User: I'm looking at a helical patch that poses a mixed chemical problem. A broad, greasy tryptophan sits among small alanines and a glycine, while acidic side chains line one side and an arginine lies close by. A binder has to cover the aromatic ring and also satisfy the charges. The target is a carboxymuconolactone decarboxylase family protein from Nonomuraea, perhaps only one domain of it, and the binder is a nanobody. Both are numbered sequentially along the chains shown.

Target sequence: MTEMHFADLWSRDSLSFRDRRLLLLGLFVGQGGLDEEIAVQLDAALRAGELSVEEARELVAFLTHYAGWARGARLNAQLENLVDGLSQG

Starting nanobody, the first parent sequence: QVQLQESGGGLVQAGGSLRVSCAASGRLSSRYVVAWFRQAPGKEREFLAAMINEGVTNYGDSVRGRFTISRDYAKNSVDLQLDGLRPEDTAVYYCAAGVVVPSPDNPDDYDYWGQGTQVTVSS

Backbone model:
Amino acid sequence: MTEMHFADLWSRDSLSFRDRRLLLLGLFVGQGGLDEEIAVQLDAALRAGELSVEEARELVAFLTHYAGWARGARLNAQLENLVDGLSQG
Amino acid sequence: QVQLQESGGGLVQAGGSLRVSCAASGRLSSRYVVAWFRQAPGKEREFLAAMINEGVTNYGDSVRGRFTISRDYAKNSVDLQLDGLRPEDTAVYYCAAGVVVPSPDNPDDYDYWGQGTQVTVSS
Repeated sequence: MTEMHFADLWSRDSLSFRDRRLLLLGLFVGQGGLDEEIAVQLDAALRAGELSVEEARELVAFLTHYAGWARGARLNAQLENLVDGLSQG
Repeated sequence: QVQLQESGGGLVQAGGSLRVSCAASGRLSSRYVVAWFRQAPGKEREFLAAMINEGVTNYGDSVRGRFTISRDYAKNSVDLQLDGLRPEDTAVYYCAAGVVVPSPDNPDDYDYWGQGTQVTVSS
């Protein structure tokens, strides 16, 4: 995938930026071992207002059902670390 | 670094209810997986319930449908509601917490433990 293809794909409007971010989060959690990629997407979504903290916690519950307990606990830790950083700032 | 304290234990008649609570010496951060275990004299520690967040809970088979784990954000506690209590539920009830918890029911996956609260169910 070239940079032109990647930028062009994200410029389409059939799926929102939020939709695409949720798809990426699901994919990364399901693959495992992508903690840095997950943290980048969660942080971006929270800072941009694409997801509320409440919606992100729902995402943890939803993805845990499909990705399993261990990955869900890991995702929860990543999310709540980011949330703690927001409330301190 | 996290000190857990259980409360709410006591003596209750069979068929009765109790609520036990788990609090930390500071804020019990939502990043922790929190679990409840129990241990009766001469028995191994038994898994009761674990929670990642309100939407993700797991229960031991012996207590499923009778016990309910929940987080109280106002009190900064994780509670276990004990309904339909039986004499065989008599035990010390322990709270545990950990961040990386691969299995809900493995005591070795939890880093922090409370001192326990006694629940006694009379017939």

How does the nanobody meet this patch, and how is each change judged?

Advisor: Complex structures are predicted by computer, and binding is inferred from how those models score; nothing here is measured. In the starting model, the nanobody's Val33, Ala50, Ile52, Val56, Asn58 and Pro104 surround the target's Trp69. Arg31 in CDR1 forms a salt bridge with the target's Asp84, and the side chain of Asn53 in CDR2 hydrogen-bonds to the backbone of the target's Arg57. The parent sequence is always the best design so far.

User: Round one changes Asn53 to Pro and Val56 to Leu, both in CDR2. What happens?

Advisor: The pair is predicted to bind far worse, so the parent sequence stays. Asn53 had its hydrogen bond to Arg57, and Val56 lay against the target's Ala61, Thr64 and Trp69. The variant gives no dependable pose, so its new contacts can't be read. Proline's side chain cannot hydrogen-bond, which probably contributes, but the two effects aren't separated.

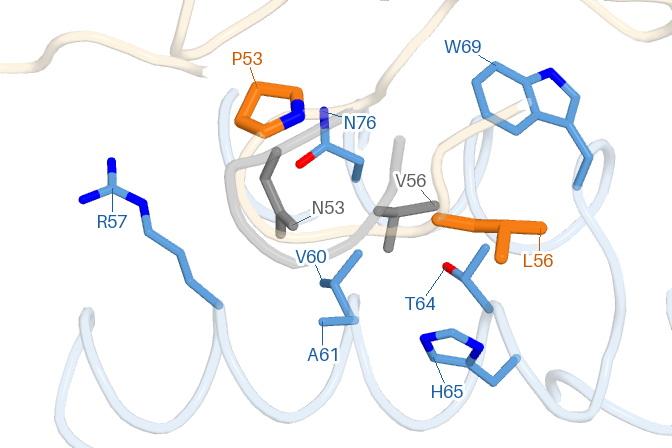
Asn53 to Pro and Val56 to Leu near the target's Arg57, Ala61, Thr64 and Trp69, with the old side chains gray, the new ones orange and the target's residues blue. The close-ups each come from a single predicted structure, whose polar contacts are dashed; the text goes by what most predictions agree on, which may be fewer bonds.

User: Round two takes Ser29 to Gln and Arg31 to Tyr in CDR1, plus Val101 to Arg in CDR3. Does tyrosine make up for arginine?

Advisor: Predicted affinity falls sharply, and the parent sequence is kept. Arg31 held the salt bridge to the target's Asp84, Ser29 made only slight contact with that same residue, and the backbone of Val101 hydrogen-bonded to Trp69. The model no longer places the variant reliably. Tyrosine lacks the positive charge that faced Asp84, a likely part of the loss.

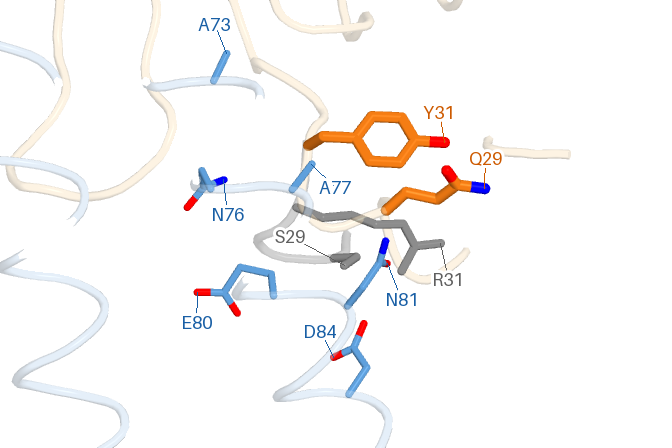
Arg31 to Tyr and Ser29 to Gln, laid onto the earlier design's pose, beside the target's Glu80, Asn81 and Asp84.

User: Round three pairs Arg31 to Gln with Ile52 to Pro, in CDR1 and CDR2. How does it rank?

Advisor: Far worse than the parent sequence, which remains in place. Ile52 covered the target's Trp69, Gly72, Ala73 and Asn76, while Arg31 paired with Asp84. Again no trustworthy pose emerges. Glutamine is polar but uncharged, so it cannot replace the salt bridge; how much the proline adds is unknown.

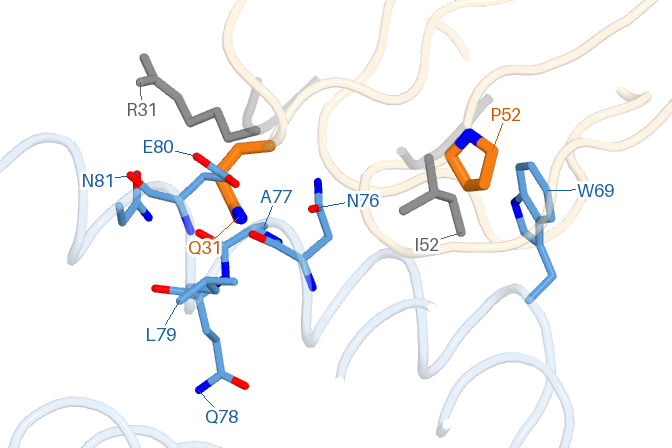
Arg31 to Gln and Ile52 to Pro, laid onto the earlier design's pose, near the target's Trp69, Asn76 and Glu80.

User: Round four combines Arg31 to Phe, Asn53 to Gln and Ser103 to Asn. Asn53 to Gln keeps the amide, so does that preserve the bond?

Advisor: The trio is predicted to be strongly harmful, and the parent sequence carries on. Whether Gln53 could still reach the backbone of the target's Arg57 can't be told, because the predicted placement is unreliable. Ser103, in CDR3, had only grazed Trp69. Phenylalanine gives up the charge opposite Asp84, which may matter most, though nothing here isolates it.

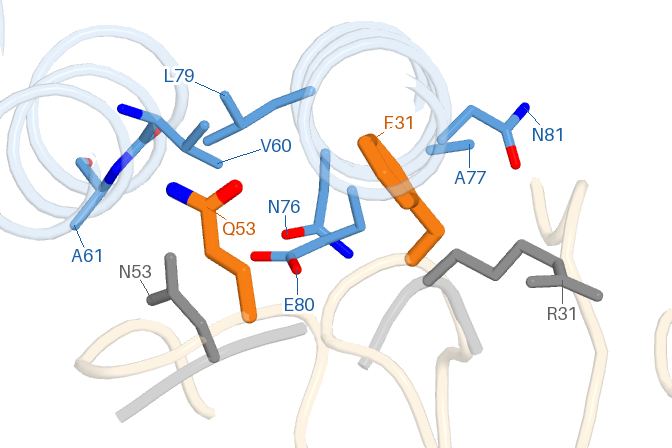
Arg31 to Phe and Asn53 to Gln, laid onto the earlier design's pose, with the target's Ala61, Glu80 and Asn81 among the residues drawn.

User: Round five is Arg31 to Ile, Gly55 to Asp and Pro104 to Asn. What does that do?

Advisor: It ranks far worse, leaving the parent sequence unchanged. Gly55 in CDR2 lightly touched the target's Ala61 and His65, and Pro104 in CDR3 lay against Trp69. The interface is not confidently modelled after the changes. Isoleucine is greasy and neutral where a positive charge had met Asp84, a plausible share of the damage.

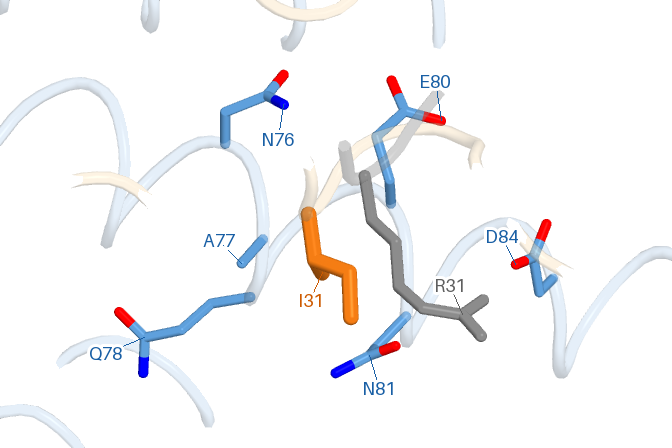
Arg31 to Ile, laid onto the earlier design's pose, near the target's Glu80, Asn81 and Asp84.

User: Round six stays in CDR2: Ala50 to Ile, Met51 to Tyr and Gly55 to Met. Does more bulk cover more of Trp69?

Advisor: No: predicted affinity drops a long way, and the parent sequence holds. Ala50 already packed against Trp69, with Met51 touching it lightly and Gly55 near Ala61 and His65. All three new side chains are larger, so crowding is a reasonable suspicion, but without a reliable pose it can't be confirmed.

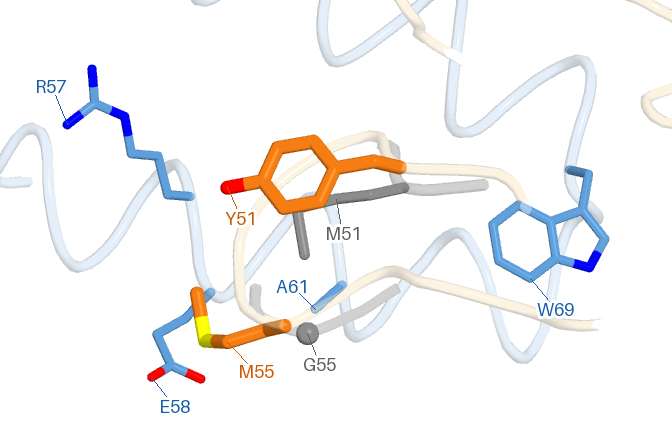
Gly55 to Met and Met51 to Tyr beside the target's Arg57, Ala61 and Trp69.

User: Round seven tries Arg31 to Tyr again, now with Val56 to Asn. Better or worse?

Advisor: Much worse by prediction, so the parent sequence stands. Val56 was a nonpolar contact for Ala61, Thr64 and Trp69 of the target, and Arg31 was the partner of Asp84. Asparagine swaps a greasy side chain for a polar one, a likely poor match to Trp69. No firm pose survives to show which change weighs more.

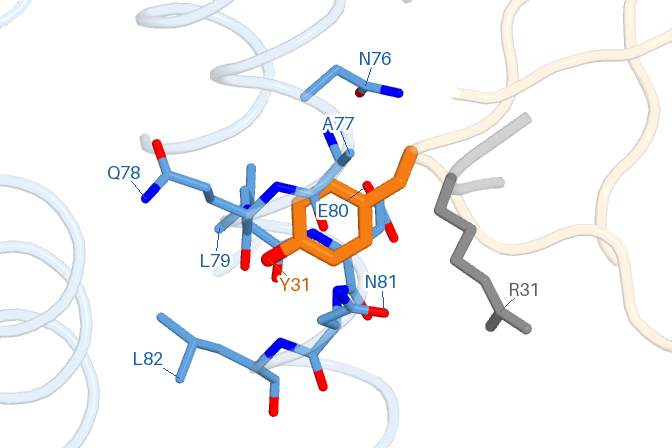
Arg31 to Tyr, laid onto the earlier design's pose, with the target's Asn76, Glu80 and Asn81 among the residues drawn.

User: Round eight changes Asn58 to Leu in CDR2 and Ser103 to Trp in CDR3. Both add greasy surface near Trp69. Is that useful?

Advisor: The pair is predicted to be very harmful, and the parent sequence is retained. Asn58 packed on the target's Trp69, whereas Ser103 made only marginal contact with it. Both replacements are bulkier, so they may not fit around the ring, but the model's uncertain placement leaves that open.

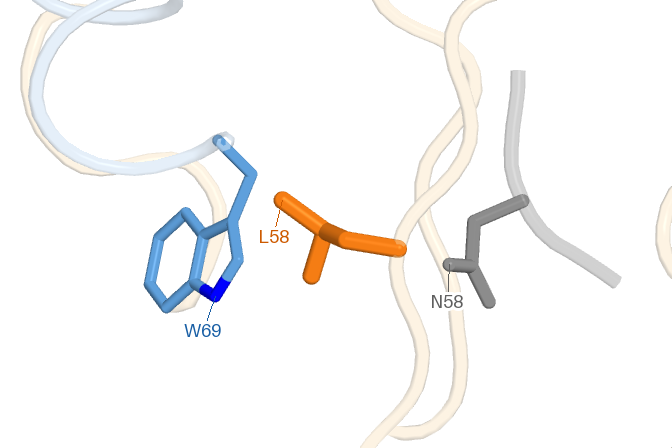
Asn58 to Leu beside the target's Trp69.

User: Round nine changes Ser29 to His in CDR1 and Ala50 to Leu in CDR2. What now?

Advisor: It is predicted to bind worse, though not drastically so, and the parent sequence stays. This time the contacts are visible. Leu50 still packs on Trp69, but His29 has no steady contact. Elsewhere, Ile52 loses Gly72 and the backbone of Val101 loses its hydrogen bond to Trp69. New contacts from Ser30 to Glu80 and from Tyr73 to Arg57 don't offset the result. Leucine's extra size may disturb the neighbours.

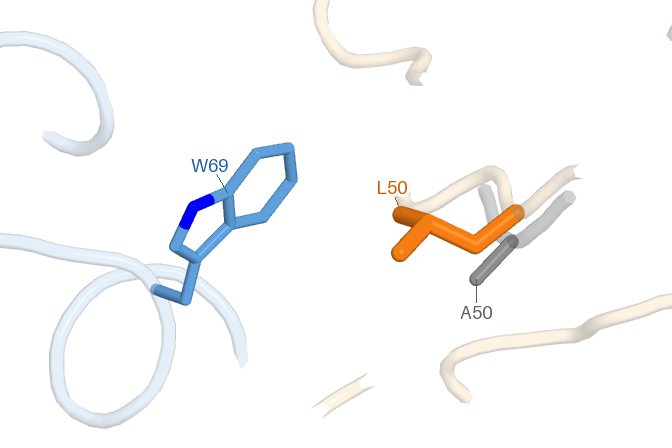
Ala50 to Leu against the target's Trp69.

User: Round ten is Arg31 to Trp with Val56 to Leu. Can a large aromatic ring serve at position 31?

Advisor: Not in this pairing: it ranks far worse, and the parent sequence continues. Arg31's salt bridge to Asp84 and Val56's packing on Ala61, Thr64 and Trp69 are the contacts at stake, and the new pose is too uncertain to show replacements. Tryptophan carries no positive charge for Asp84, which probably hurts.

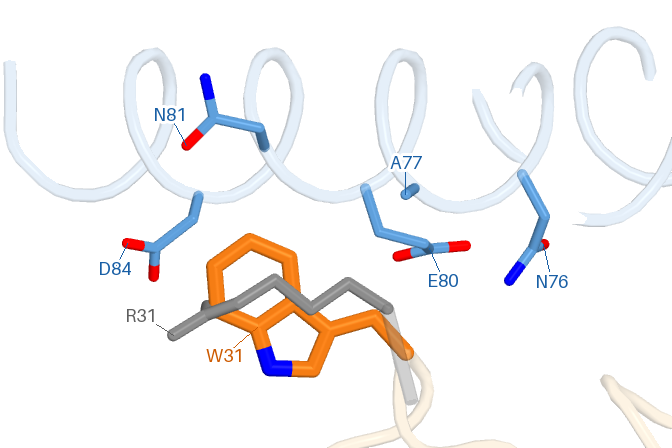
Arg31 to Trp near the target's Glu80, Asn81 and Asp84.

User: Round eleven alters two CDR1 neighbours, Leu28 to Ile and Ser29 to Leu. What is the effect?

Advisor: The pair is predicted to bind better and becomes the new parent sequence. Ile28 now packs on the target's Asp84, where Leu28 had no steady contact, while Leu29 makes none itself. Around them, Ser30 gains a hydrogen bond to Glu80, Val33 reaches Ala73, and Tyr73 in the framework packs on Arg57. The benefit may come through this wider resettling, but neither change can claim it alone.

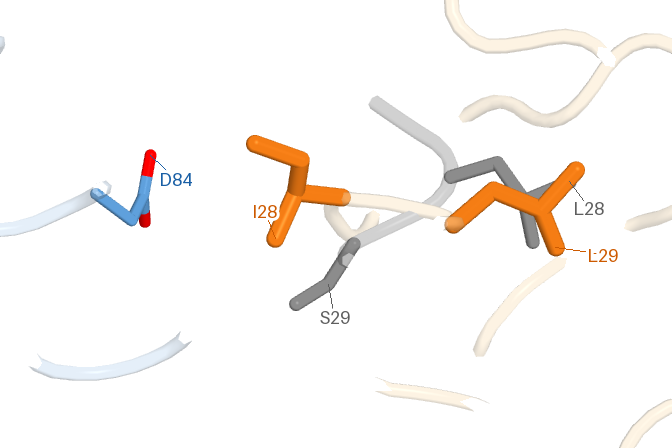
Leu28 to Ile and Ser29 to Leu beside the target's Asp84, with the old binder laid onto the new pose.

User: Round twelve, on that new parent, makes Val33 to Ile, Met51 to Ser and Gly55 to Arg. Could Arg55 find an acidic partner?

Advisor: It does, forming a salt bridge with the target's Glu58, yet the trio ranks far worse and the parent sequence is kept. Ile33 still covers Trp69 and Ala73, and Ser51 still only grazes Trp69. Gly55's backbone hydrogen bond to His65 is gone, as is Val101's to Trp69. Arg55 also lies against Arg57, a like charge that may cost something. The contacts don't fully explain so large a fall.

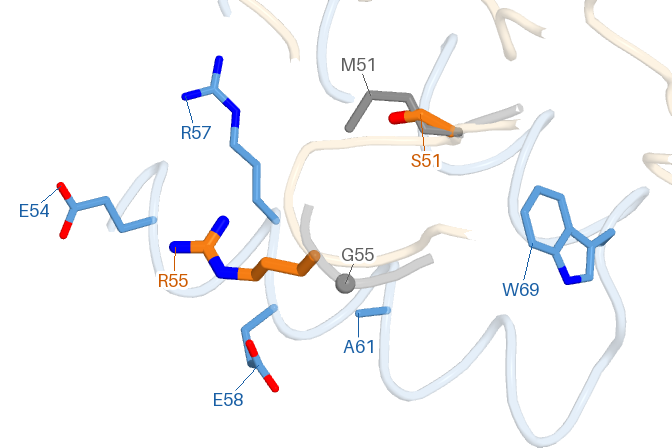
Gly55 to Arg and Met51 to Ser near the target's Arg57, Glu58 and Trp69.

User: Round thirteen joins Arg31 to Leu, Thr57 to Ile and Pro104 to Glu. How does it fare?

Advisor: Predicted affinity falls, and the parent sequence remains. In this parent, Arg31 hydrogen-bonds to the target's Asn81; Leu31 only packs on Glu80 and Asn81. Ile57 loses a faint touch on Trp69, while Glu104 still packs there. Leucine's side chain cannot hydrogen-bond, a likely contributor.

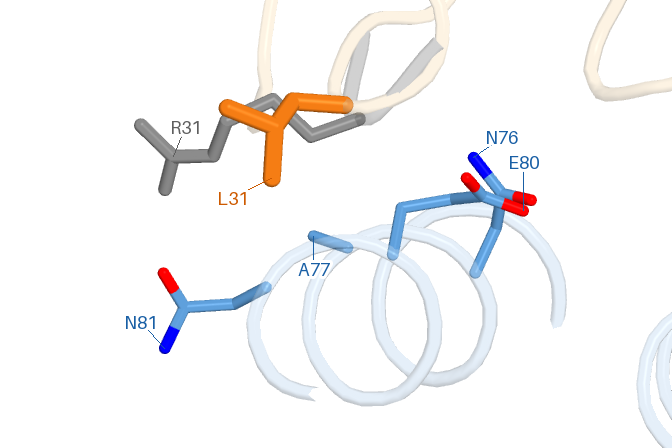
Arg31 to Leu beside the target's Glu80 and Asn81.

User: Round fourteen takes Ser30 to Arg, Gly55 to Ser and Val101 to Ile. Does a positive charge at 30 suit the acidic side?

Advisor: In part, but the set is predicted to bind worse, so the parent sequence holds. Arg30 gains salt bridges with Glu80 and Asp84, yet it sits close to the target's Arg57, and that repulsion may offset them. Ser55 loses the backbone bond to His65, and the backbone of Ile101 bonds to Ala70 instead of Trp69.

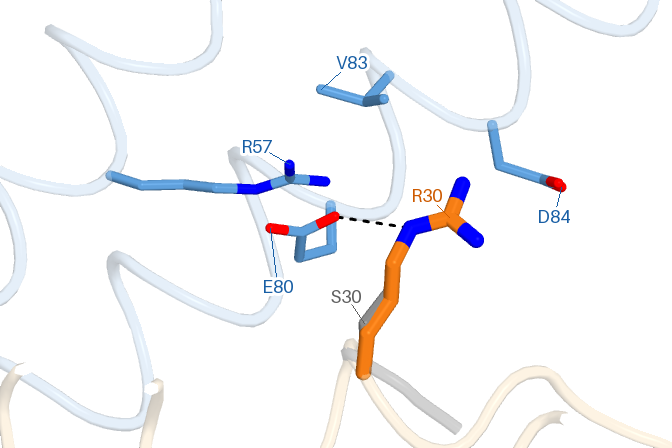
Ser30 to Arg among the target's Arg57, Glu80 and Asp84.

User: Round fifteen is Ile28 to Leu, Arg31 to Lys and Pro102 to Arg. What does the swap of one positive residue for another do?

Advisor: The trio ranks better and becomes the parent sequence. Lys31 keeps the hydrogen bond to Asn81 and adds a salt bridge with Asp84, as expected of a positive side chain near an acid. Leu28 still packs on Asp84, and Arg102 in CDR3 now packs on Ala70. Val101's backbone bond moves from Trp69 to Ala70. The gain belongs to the set, since no change was tested alone.

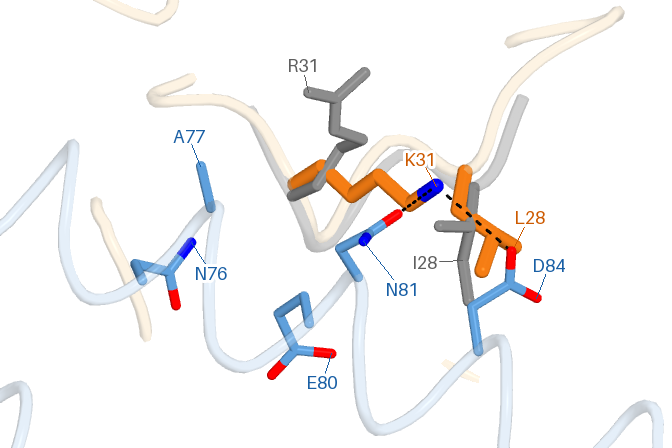
Arg31 to Lys and Ile28 to Leu near the target's Glu80, Asn81 and Asp84.

User: Round sixteen changes three CDR2 residues: Ala50 to Asn, Ile52 to Glu and Asn58 to Leu. How does that go?

Advisor: It is predicted to bind far worse, and the parent sequence is unchanged. All three residues packed on Trp69, with Ile52 also covering Gly72, Ala73 and Asn76. The variant has no reliable pose. Glutamate places a charge where a greasy side chain met the ring, a probable weakness.

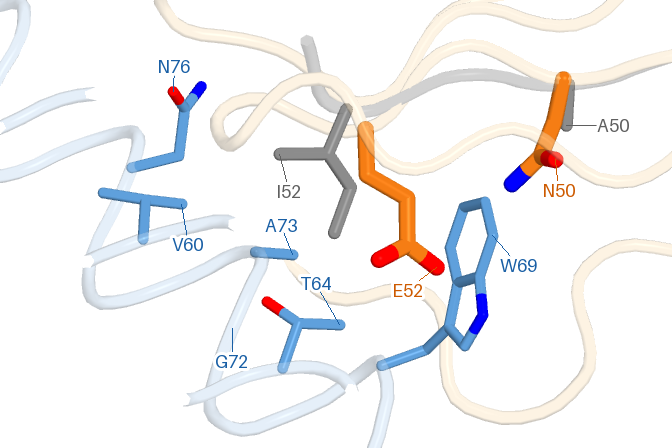
Ile52 to Glu and Ala50 to Asn, laid onto the earlier design's pose, near the target's Trp69, Gly72 and Ala73.

User: So which design comes out on top, and what does this target want from a binder?

Advisor: The round fifteen design is the overall best. It is predicted to bind far better than the start, with moderate confidence in its interface, and differs from it by Ser29 to Leu, Arg31 to Lys and Pro102 to Arg.

Best design: QVQLQESGGGLVQAGGSLRVSCAASGRLLSKYVVAWFRQAPGKEREFLAAMINEGVTNYGDSVRGRFTISRDYAKNSVDLQLDGLRPEDTAVYYCAAGVVVRSPDNPDDYDYWGQGTQVTVSS

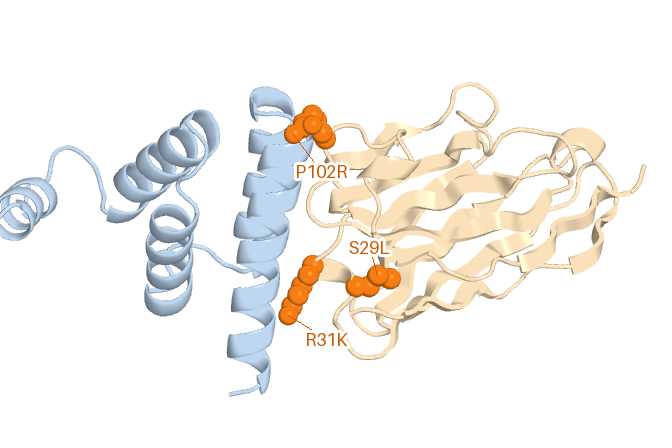
The whole final complex, with the target pale blue, the binder pale orange and the side chains that differ from the start as orange spheres.

The predictions favor a positive side chain at binder position 31, facing Asp84 and Asn81: every neutral replacement came in a losing set, while lysine came in a winning one. Around Trp69, they favor keeping the compact Ala50, the greasy Ile52 and Val56, and Asn58; larger or more polar substitutes there all ranked worse, though always alongside other changes. Asn53 looks worth keeping for its bond to Arg57's backbone, and Gly55 for its small size. Leucine at 29 and arginine at 102 appear in improved sets, but their own shares are unknown. What to avoid is bulk or charge pushed in around Trp69, and extra positive charge close to the target's Arg57, even when it finds an acidic partner.